Side-chain changes in a nanobody modelled against a FeoA domain protein

The target is a FeoA domain protein.

Target sequence: MPLTLLKPGEVRKIVAIRGNDSVIQHLRDLGFIEGTEIRVISHVNGNLIIDIKGTRLALESSLANRIFV

Starting nanobody, numbered sequentially along the chain: EVQLVESGGGLVQTGGSLRLSCTASGSSTFGINFGWYRQVPGTQYELVAGILDDGETYYEDSVKGRFTISRDNAKNTLYLQMNSLKPEDTGMYYCAGTLTGDRGFSWGQGTQVTVSS

Computed backbone of the complex, before any changes:
Amino acid sequence: MPLTLLKPGEVRKIVAIRGNDSVIQHLRDLGFIEGTEIRVISHVNGNLIIDIKGTRLALESSLANRIFV
Amino acid sequence: EVQLVESGGGLVQTGGSLRLSCTASGSSTFGINFGWYRQVPGTQYELVAGILDDGETYYEDSVKGRFTISRDNAKNTLYLQMNSLKPEDTGMYYCAGTLTGDRGFSWGQGTQVTVSS
């Protein structure tokens, strides 16, 4: 399911990243790789605050919609 | 303050249909990402269907072809049409997501769906 629909506080593993090659490489450079655990901390006006590999990041809705868990 | 109110649940036979509705109160609107979730007490919530800000939809594999999510922004209402219902569809159904006025993730109170054999 798209990451933007994950309930806050839940942990999931990334199963896919969708998009063109540029989007996929951008997300991989940020550390979004299949099998990596990700937790949604909060939703802010559709954007997400997440934990990935012990790092808290802000992620725009347009990118978060490309991450499947 | 935002309240999401689900309605349309009930008792239905296997093979039956129900349409769930969710309305938002106050000044908030359905404008971003929303979904229908279900839970049998004592289990994890499961996303059943979702609709994203660009209108793209998502369905859990067990409901594909039977359930349809839709949104009517003029009525500020989210819908779930459930056809060909099965006993395993029994649960409490919640609408949830991010409303423009609230800016956070909001949950409804839930509506019970019970499918008898």
């Amino acid at each position: 399911m798209p990451l933007t629909l994950l309930k806050p506080g839940e942990v999931r593993k990334i199963v896919a990243i969708r998009g063109n090659d540029s989007v996929i490489q951008h997300l991989r450079d940020l550390g979004f790789i299949e099998g990596t655990e990700i937790r949604v901390i909060s939703h802010v006006n559709g954007n997400l605050i997440i934990d990935i590999k012990g790092t808290r990041l802000a992620l725009e809705s347009s990118l978060a919609n490309r991450i499947f868990v | 303050e935002v309240q999401l109110v689900e309605s349309g649940g009930g008792l239905v036979q296997t093979g039956g249909s129900l349409r769930l509705s969710c309305t938002a109160s106050g000044s908030s609107t359905f404008g971003i990402n929303f979904g229908w979730y279900r839970q049998v007490p004592g289990t994890q919530y499961e996303l059943v269907a979702g609709i994203l800000d660009d209108g793209e939809t998502y369905y859990e594999d067990s409901v594909k072809g039977r359930f349809t999510i839709s949104r009517d922004n003029a009525k500020n209402t989210l819908y779930l049409q459930m056809n060909s219902l099965k006993p395993e569809d029994t649960g409490m159904y919640y609408c949830a997501g991010t409303l423009t006025g609230d800016r956070g993730f909001s949950w409804g109170q839930g509506t019970q769906v019970t499918v008898s054999s």

All structures and binding outcomes here are computer predictions, and none is measured.

In the first round, variant Asn33Thr + Phe34Val + Arg103Asp shows a predicted gain in affinity over the starting design. In CDR1, Asn33 packs against target Thr4, whereas Thr33 also reaches Leu5, plausibly because its methyl group suits that nonpolar neighbour. Position 34 only grazes Leu5 before and after, and CDR3 position 103 stays at the fringe of target His43 and Val44. Binder Tyr58 also picks up target Phe68. No single change can be credited, and all three enter the template, the best design so far, on which each round builds.

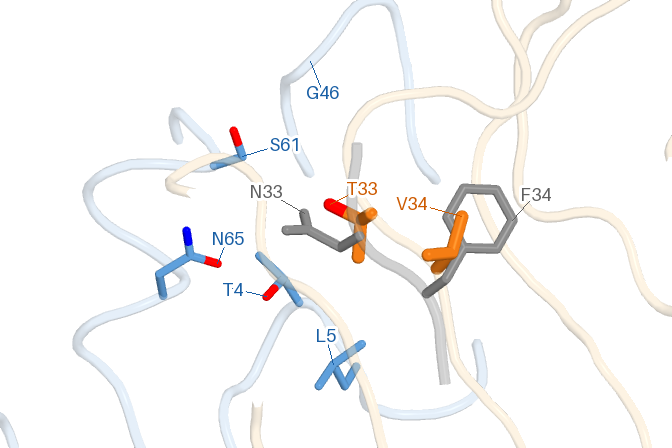
Asn33Thr + Phe34Val near target Thr4, Leu5, Ser61 and Asn65, with old side chains gray, new ones orange and target residues blue. Each close-up shows one of several predicted models, with close polar atoms joined by dashes; some don't hold up in repeat predictions, and the text doesn't count them.

The predicted effect of Asp53Ser + Phe105Arg on binding is strongly detrimental. In the template, CDR2 Asp53 hydrogen-bonds to target Ser61 and Asn65, and CDR3 Phe105 lies against Pro8 and His43. The variant cannot be placed reliably on the target. Serine may be too short to keep those bonds, and arginine puts a charge where a flat, nonpolar ring sat. Both changes are dropped.

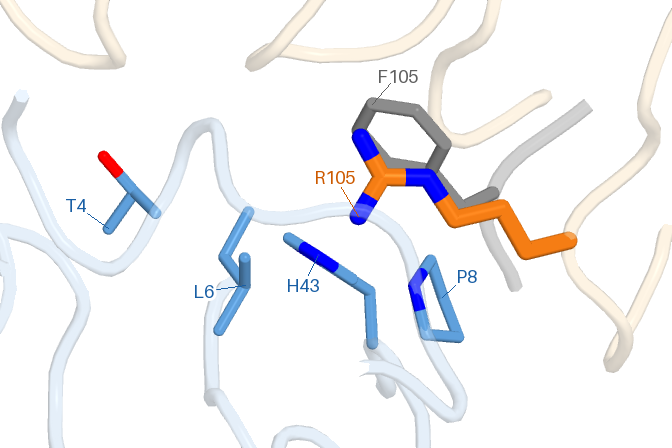
Phe105Arg with target Thr4, Leu6, Pro8 and His43.

For binding to the target, Leu52Phe + Phe105Tyr is predicted to be detrimental. Leu52, in CDR2, nestles among target Pro2, Leu5 and Asn65, where a rigid ring may be too bulky. Tyrosine adds a hydroxyl to the ring that meets Pro8 and His43. The variant's position on the target is uncertain, so neither explanation can be checked, and the template stands.

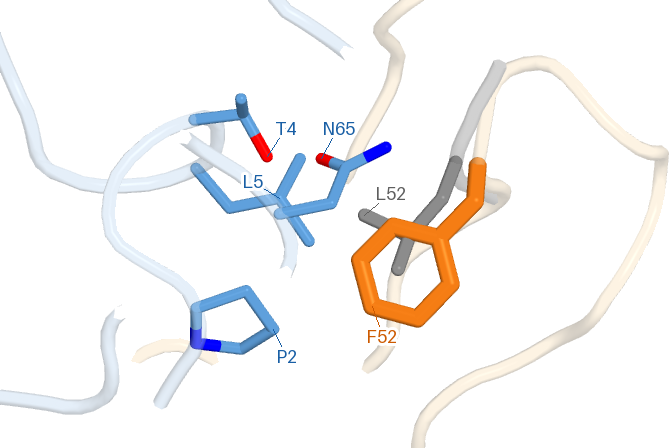
Leu52Phe among target Pro2, Thr4, Leu5 and Asn65.

With Phe30Glu + Phe105Trp, predicted affinity improves over the template. CDR1 position 30 has no lasting contact with the target as either residue. Trp105 keeps the packing that phenylalanine makes on target Pro8 and His43, and its larger ring may cover them more fully, although an indirect contribution from Glu30 remains possible. Both changes are carried forward.

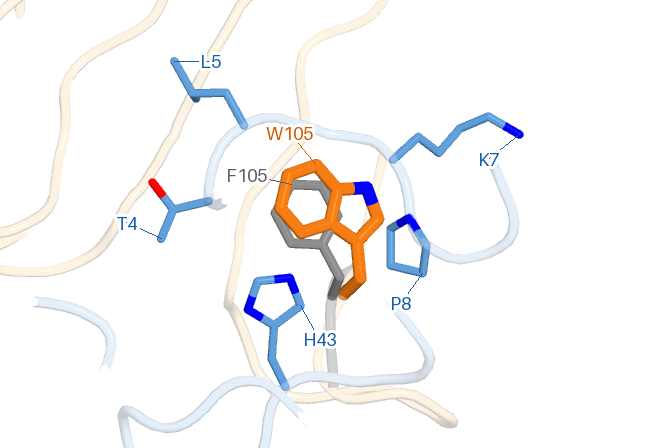
Phe105Trp with target Thr4, Leu5, Lys7, Pro8 and His43.

The bottom line on Leu52Thr + Asp53Ser + Glu56Arg is much poorer predicted binding. Two neighbouring CDR2 side chains shrink at once: the leucine that packs on target Pro2, Leu5 and Asn65, and the aspartate that bonds to Ser61 and Asn65. No dependable complex emerges. These two are likelier causes than the charge reversal at Glu56, which has no stable target contact. None of the changes is kept.

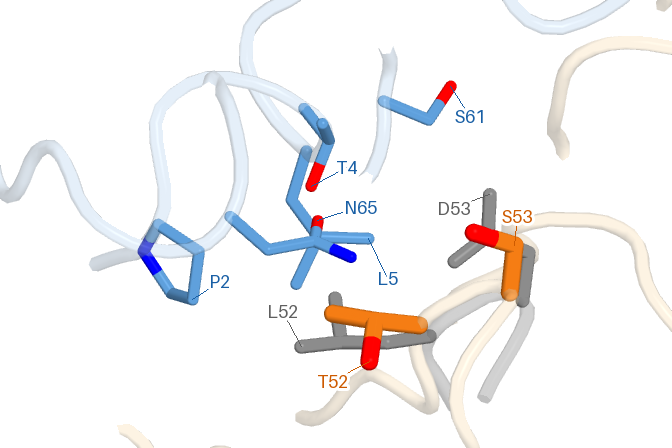
Leu52Thr + Asp53Ser with target Pro2, Thr4, Leu5, Ser61 and Asn65.

Variant Leu52His + Thr98Gln shows a large predicted loss in affinity. Histidine brings a polar ring to the largely nonpolar site by target Pro2 and Leu5, while glutamine lengthens the CDR3 side chain that rests on target His43. The binding geometry is unresolved and the variant is discarded. Phenylalanine, threonine and histidine at 52 all appear in weaker-ranked designs, suggesting that leucine's shape and hydrophobicity both matter, though each comes with other changes.

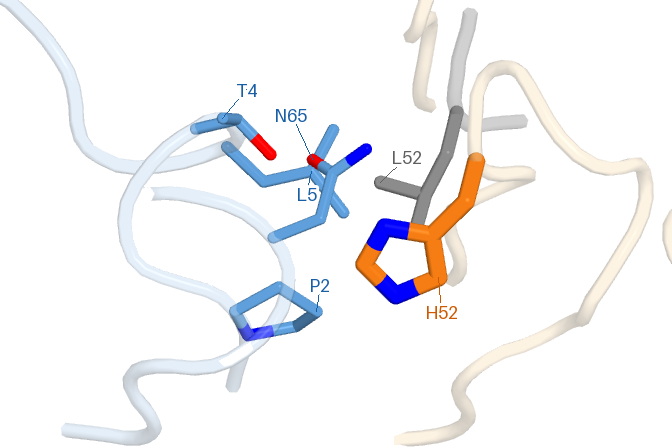
Leu52His among target Pro2, Thr4, Leu5 and Asn65.

The computed effect of Asp103Ser + Trp105Tyr on binding is detrimental. In the current template, Asp103 packs on target Pro8 and Ser42 and forms a backbone-to-backbone hydrogen bond with His43; Ser103 holds none of these contacts. Tyr105 leaves tryptophan's site on Pro8 and His43 and only brushes Lys7. This stretch of CDR3 appears to lose its hold on the target, and the template is retained.

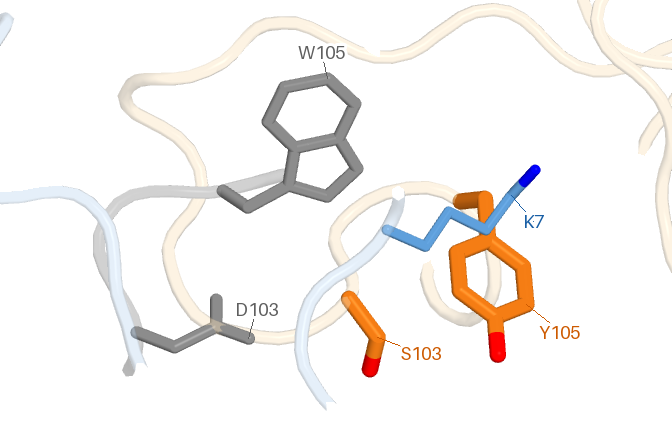
Trp105Tyr + Asp103Ser near target Lys7, with the old binder laid onto the new pose.

For binding to the target, Tyr58Arg + Asp103Ile is predicted to be highly detrimental. Tyr58, in CDR2, packs on target Met1, Pro2 and Phe68 and hydrogen-bonds to the Met1 backbone. Arginine lacks the aromatic face that suits this nonpolar patch, and branched isoleucine may disturb the backbone pairing of position 103 with target His43. Both reasons are inferences, since the variant has no trustworthy placement. Neither change is adopted.

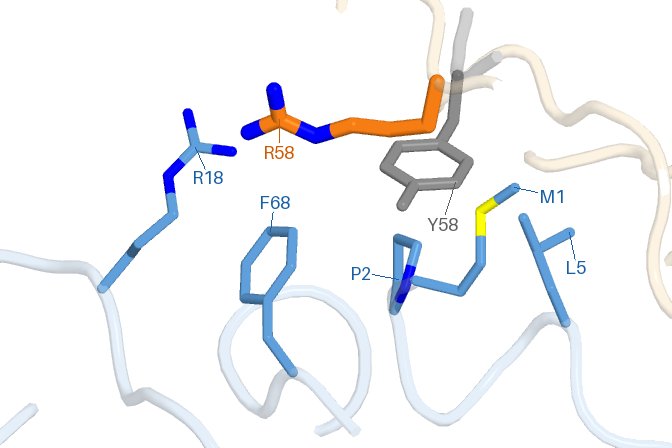
Tyr58Arg with target Met1, Pro2, Leu5, Arg18 and Phe68.

With Tyr58Thr + Thr98Asn, predicted affinity declines from the template. The small Thr58 keeps only target Pro2, giving up the packing on Met1 and Phe68 and the hydrogen bond to the Met1 backbone. Asn98 still rests on target His43, as threonine does. The visible loss is therefore at 58, which points to a need for tyrosine's reach, although the more polar residue at 98 may contribute. The pair is set aside.

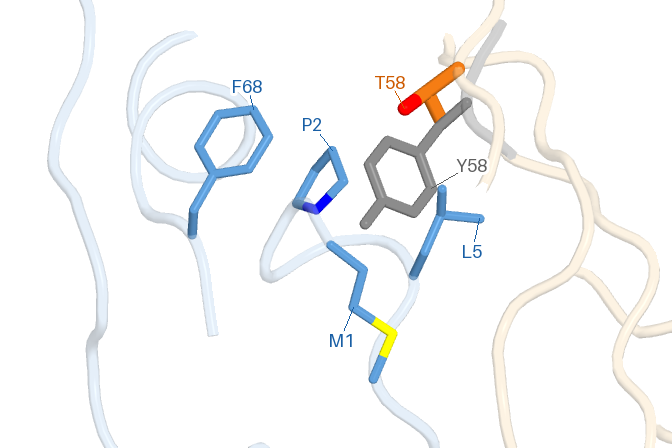
Tyr58Thr with target Met1, Pro2, Leu5 and Phe68.

The bottom line on Asp103Val + Trp105Gln is far poorer modelled binding. Glutamine replaces the broad ring on target Pro8 and His43 with a narrow, polar chain, and valine puts a nonpolar branch on the residue whose backbone pairs with His43. No reliable bound arrangement is found. As in the earlier round that alters both positions, their effects cannot be separated, and the template is unchanged.

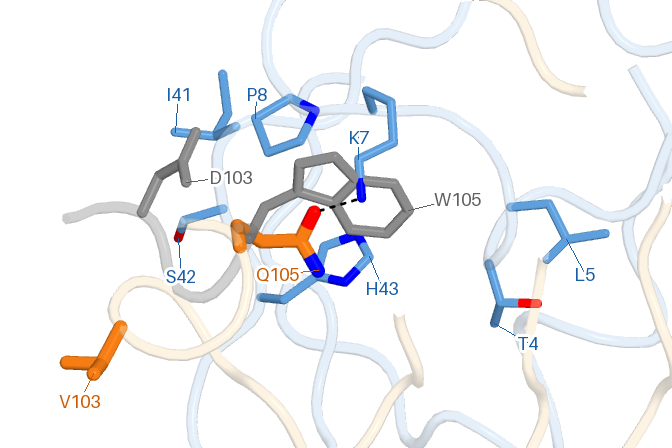
Trp105Gln + Asp103Val with target Thr4, Leu5, Lys7, Pro8, Ile41, Ser42 and His43.

Variant Ile32Ser + Asp53Asn shows a predicted gain in affinity. CDR1 position 32 makes no persistent target contact in either form. Asn53 preserves aspartate's hydrogen bonds to target Ser61 and Asn65, so these appear not to need a charge, and may depend instead on the length that serine lacks. The new contacts arise in CDR3: Asp103 packs on target Val44 and bonds to the Asn45 backbone, while Gly104 pairs its backbone with that of His43. Which change prompts this shift is unclear, and both join the template.

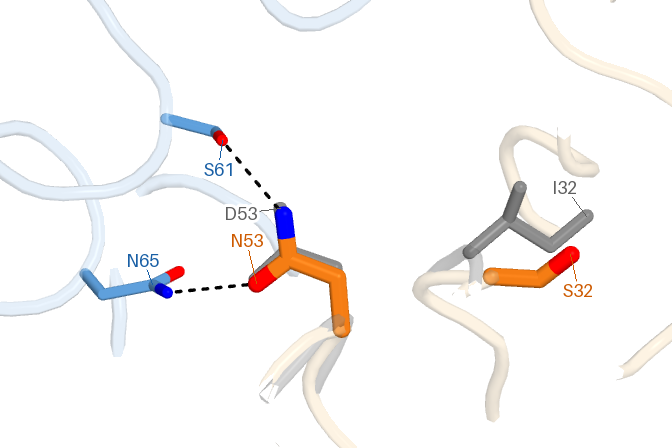
Asp53Asn + Ile32Ser with target Ser61 and Asn65.

The effect of Thr33Asn + Trp105Phe on predicted binding is detrimental. Both changes restore starting residues. Asn33 keeps target Thr4 and gains a hydrogen bond to Asn65, but loses Leu5. Trp105 by now spans target Leu5, Lys7, Pro8 and His43, whereas phenylalanine covers only Pro8 and His43. The new bond apparently does not make up for the lost packing, including that on Leu5 from both positions. Thr33 and Trp105 stay.

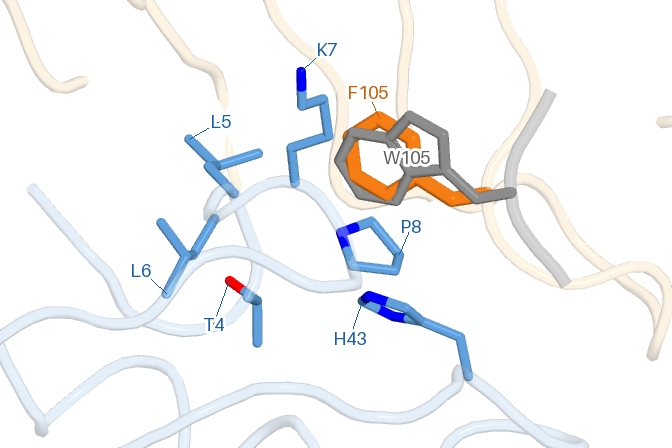
Trp105Phe with target Thr4, Leu5, Leu6, Lys7, Pro8 and His43.

For binding to the target, Thr98Val + Asp102Val is predicted to be beneficial. Valine keeps threonine's shape and its contact with target His43, but trades the hydroxyl for a methyl group that may sit better against the ring. This would fit the poorer results with polar glutamine and asparagine at 98. Nearby in CDR3, Asp102 skims target Asn45, while Val102 has no regular contact, and binder Tyr58 loses target Phe68. The gain thus comes without added contacts, and both valines are carried forward.

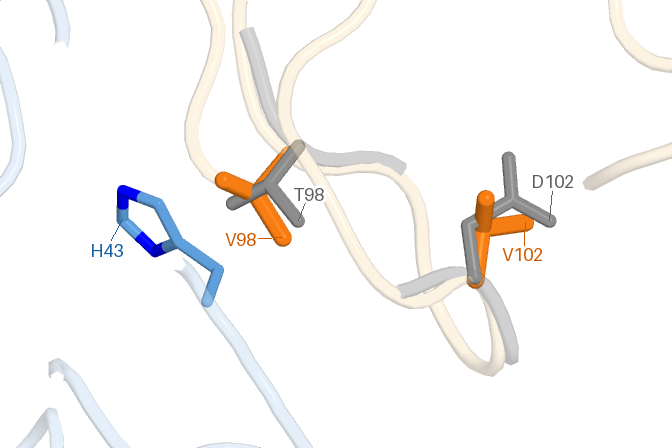
Thr98Val + Asp102Val with target His43.

With Gly50Met + Asp103Val, predicted affinity falls far below that of the template. Gly50, in CDR2, lies just within reach of target Leu5, where a long side chain may find no room. Valine removes the carboxylate from Asp103, which packs on target Val44 and bonds to the Asn45 backbone. The variant finds no well-defined position on the target, leaving either cause possible, and it is dropped.

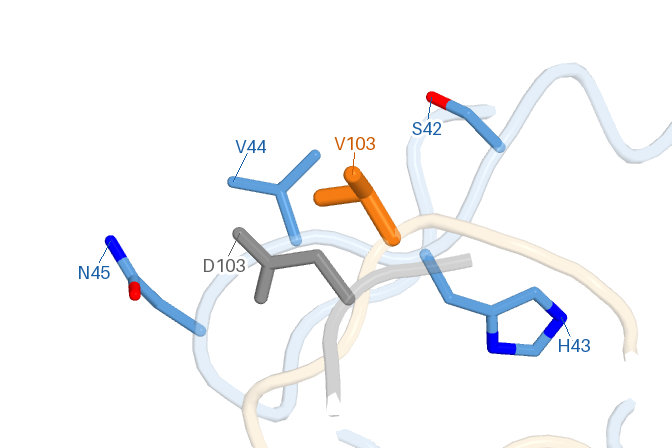
Asp103Val with target Ser42, His43, Val44 and Asn45, the variant laid onto the earlier design's pose.

The bottom line on Glu56Asp + Tyr58Arg is a steep drop in expected binding. Shortening Glu56 conserves the charge of a residue that only just meets target Arg66. Replacing Tyr58 removes the ring that packs on target Met1 and Pro2. The complex is again too uncertain to read. Arg58 now features in two large losses with different partner changes, making it the likelier cause, and the template stands.

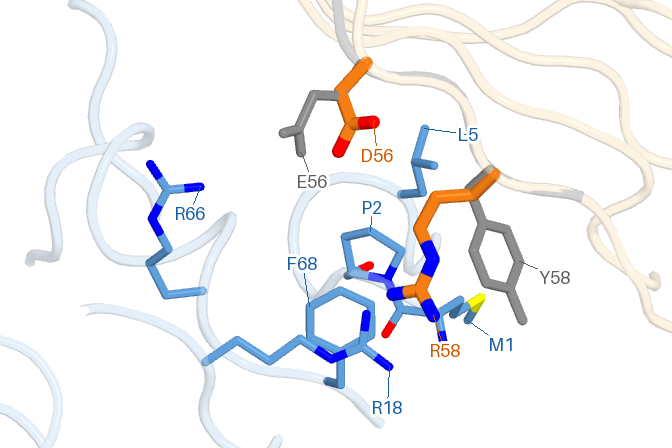
Tyr58Arg + Glu56Asp with target Met1, Pro2, Leu5, Arg18, Arg66 and Phe68, the variant laid onto the earlier design's pose.

Variant Asp54Gln + Gly104Gln shows a predicted loss in affinity. CDR2 position 54 is peripheral, lightly touching target Asn65 and Arg66 before and only Arg66 after. More is lost in CDR3, where Gln104 lacks glycine's backbone bond to target His43, and Asp103 lets go of Val44 and Asn45. Glycine may allow a close approach or a backbone conformation that a side chain prevents. Neither change is retained.

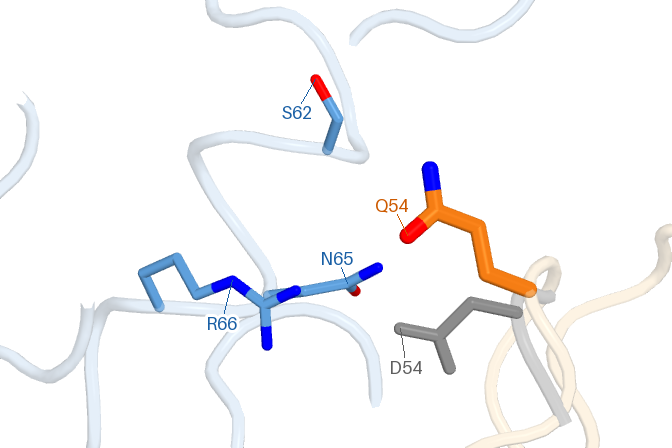
Asp54Gln with target Ser62, Asn65 and Arg66.

The predicted effect of Thr29Leu + Thr100Arg on binding is favorable. Position 29, in CDR1, and position 100, in CDR3, have no consistent contact with the target before or after, so the contacts do not explain the gain. Both changes enter the template.

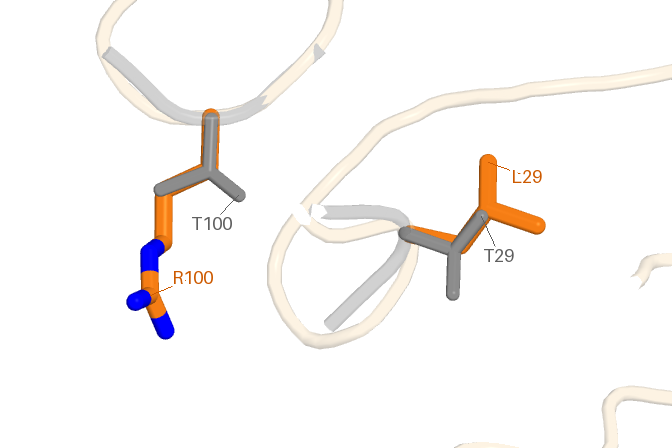
Thr29Leu + Thr100Arg, with no target residue close enough to be drawn.

This last template is the best design overall. It is predicted to bind far better than the starting nanobody, and its interface is modelled with confidence.

Final sequence: EVQLVESGGGLVQTGGSLRLSCTASGSSLEGSTVGWYRQVPGTQYELVAGILNDGETYYEDSVKGRFTISRDNAKNTLYLQMNSLKPEDTGMYYCAGVLRGVDGWSWGQGTQVTVSS

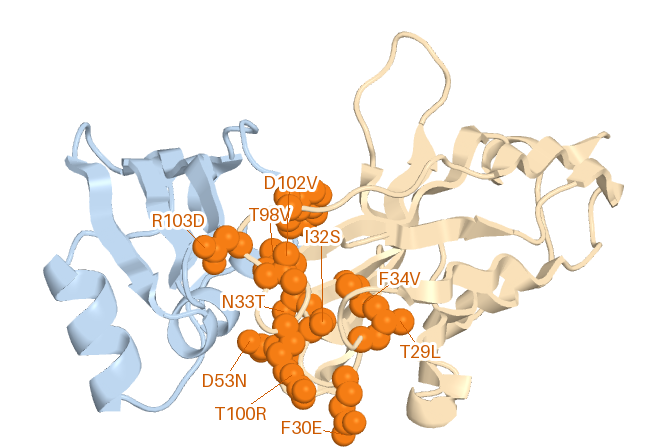
The final complex, with the target pale blue, the binder pale orange and side chains that differ from the start shown as orange spheres.

The predictions favor a binder that covers the target's N-terminal stretch, from Met1 to Pro8, with closely fitting nonpolar and aromatic surfaces. Target Leu5 is central, contacted by binder Thr33, Leu47, Leu52, Tyr58 and Trp105, with its backbone hydrogen-bonded to Tyr37. The preferred side chains are a small branched one at 33, leucine at 52, tyrosine at 58 over target Met1 and Pro2, and tryptophan at 105 reaching Lys7, Pro8 and His43. Framework residues Tyr45 and Trp107 also pack on target Lys7, but like Tyr37 and Leu47 they are never varied.

Polar contacts flank this core. Target Ser61 and Asn65 are suited by a hydrogen-bonding side chain of asparagine's length at binder position 53. The target segment from His43 to Asn45 is best met by compact, nonpolar Val98, by Asp103 bonding to the Asn45 backbone, and by Gly104 pairing with the His43 backbone.

The predictions disfavor rings or threonine at binder position 52, serine at 53, arginine or threonine at 58, longer polar residues at 98, serine or branched nonpolar residues at 103, and the tested alternatives to tryptophan at 105. They also argue against adding bulk at Gly50 or Gly104. Because every round combines changes, each of these preferences is an inference from the pattern across variants.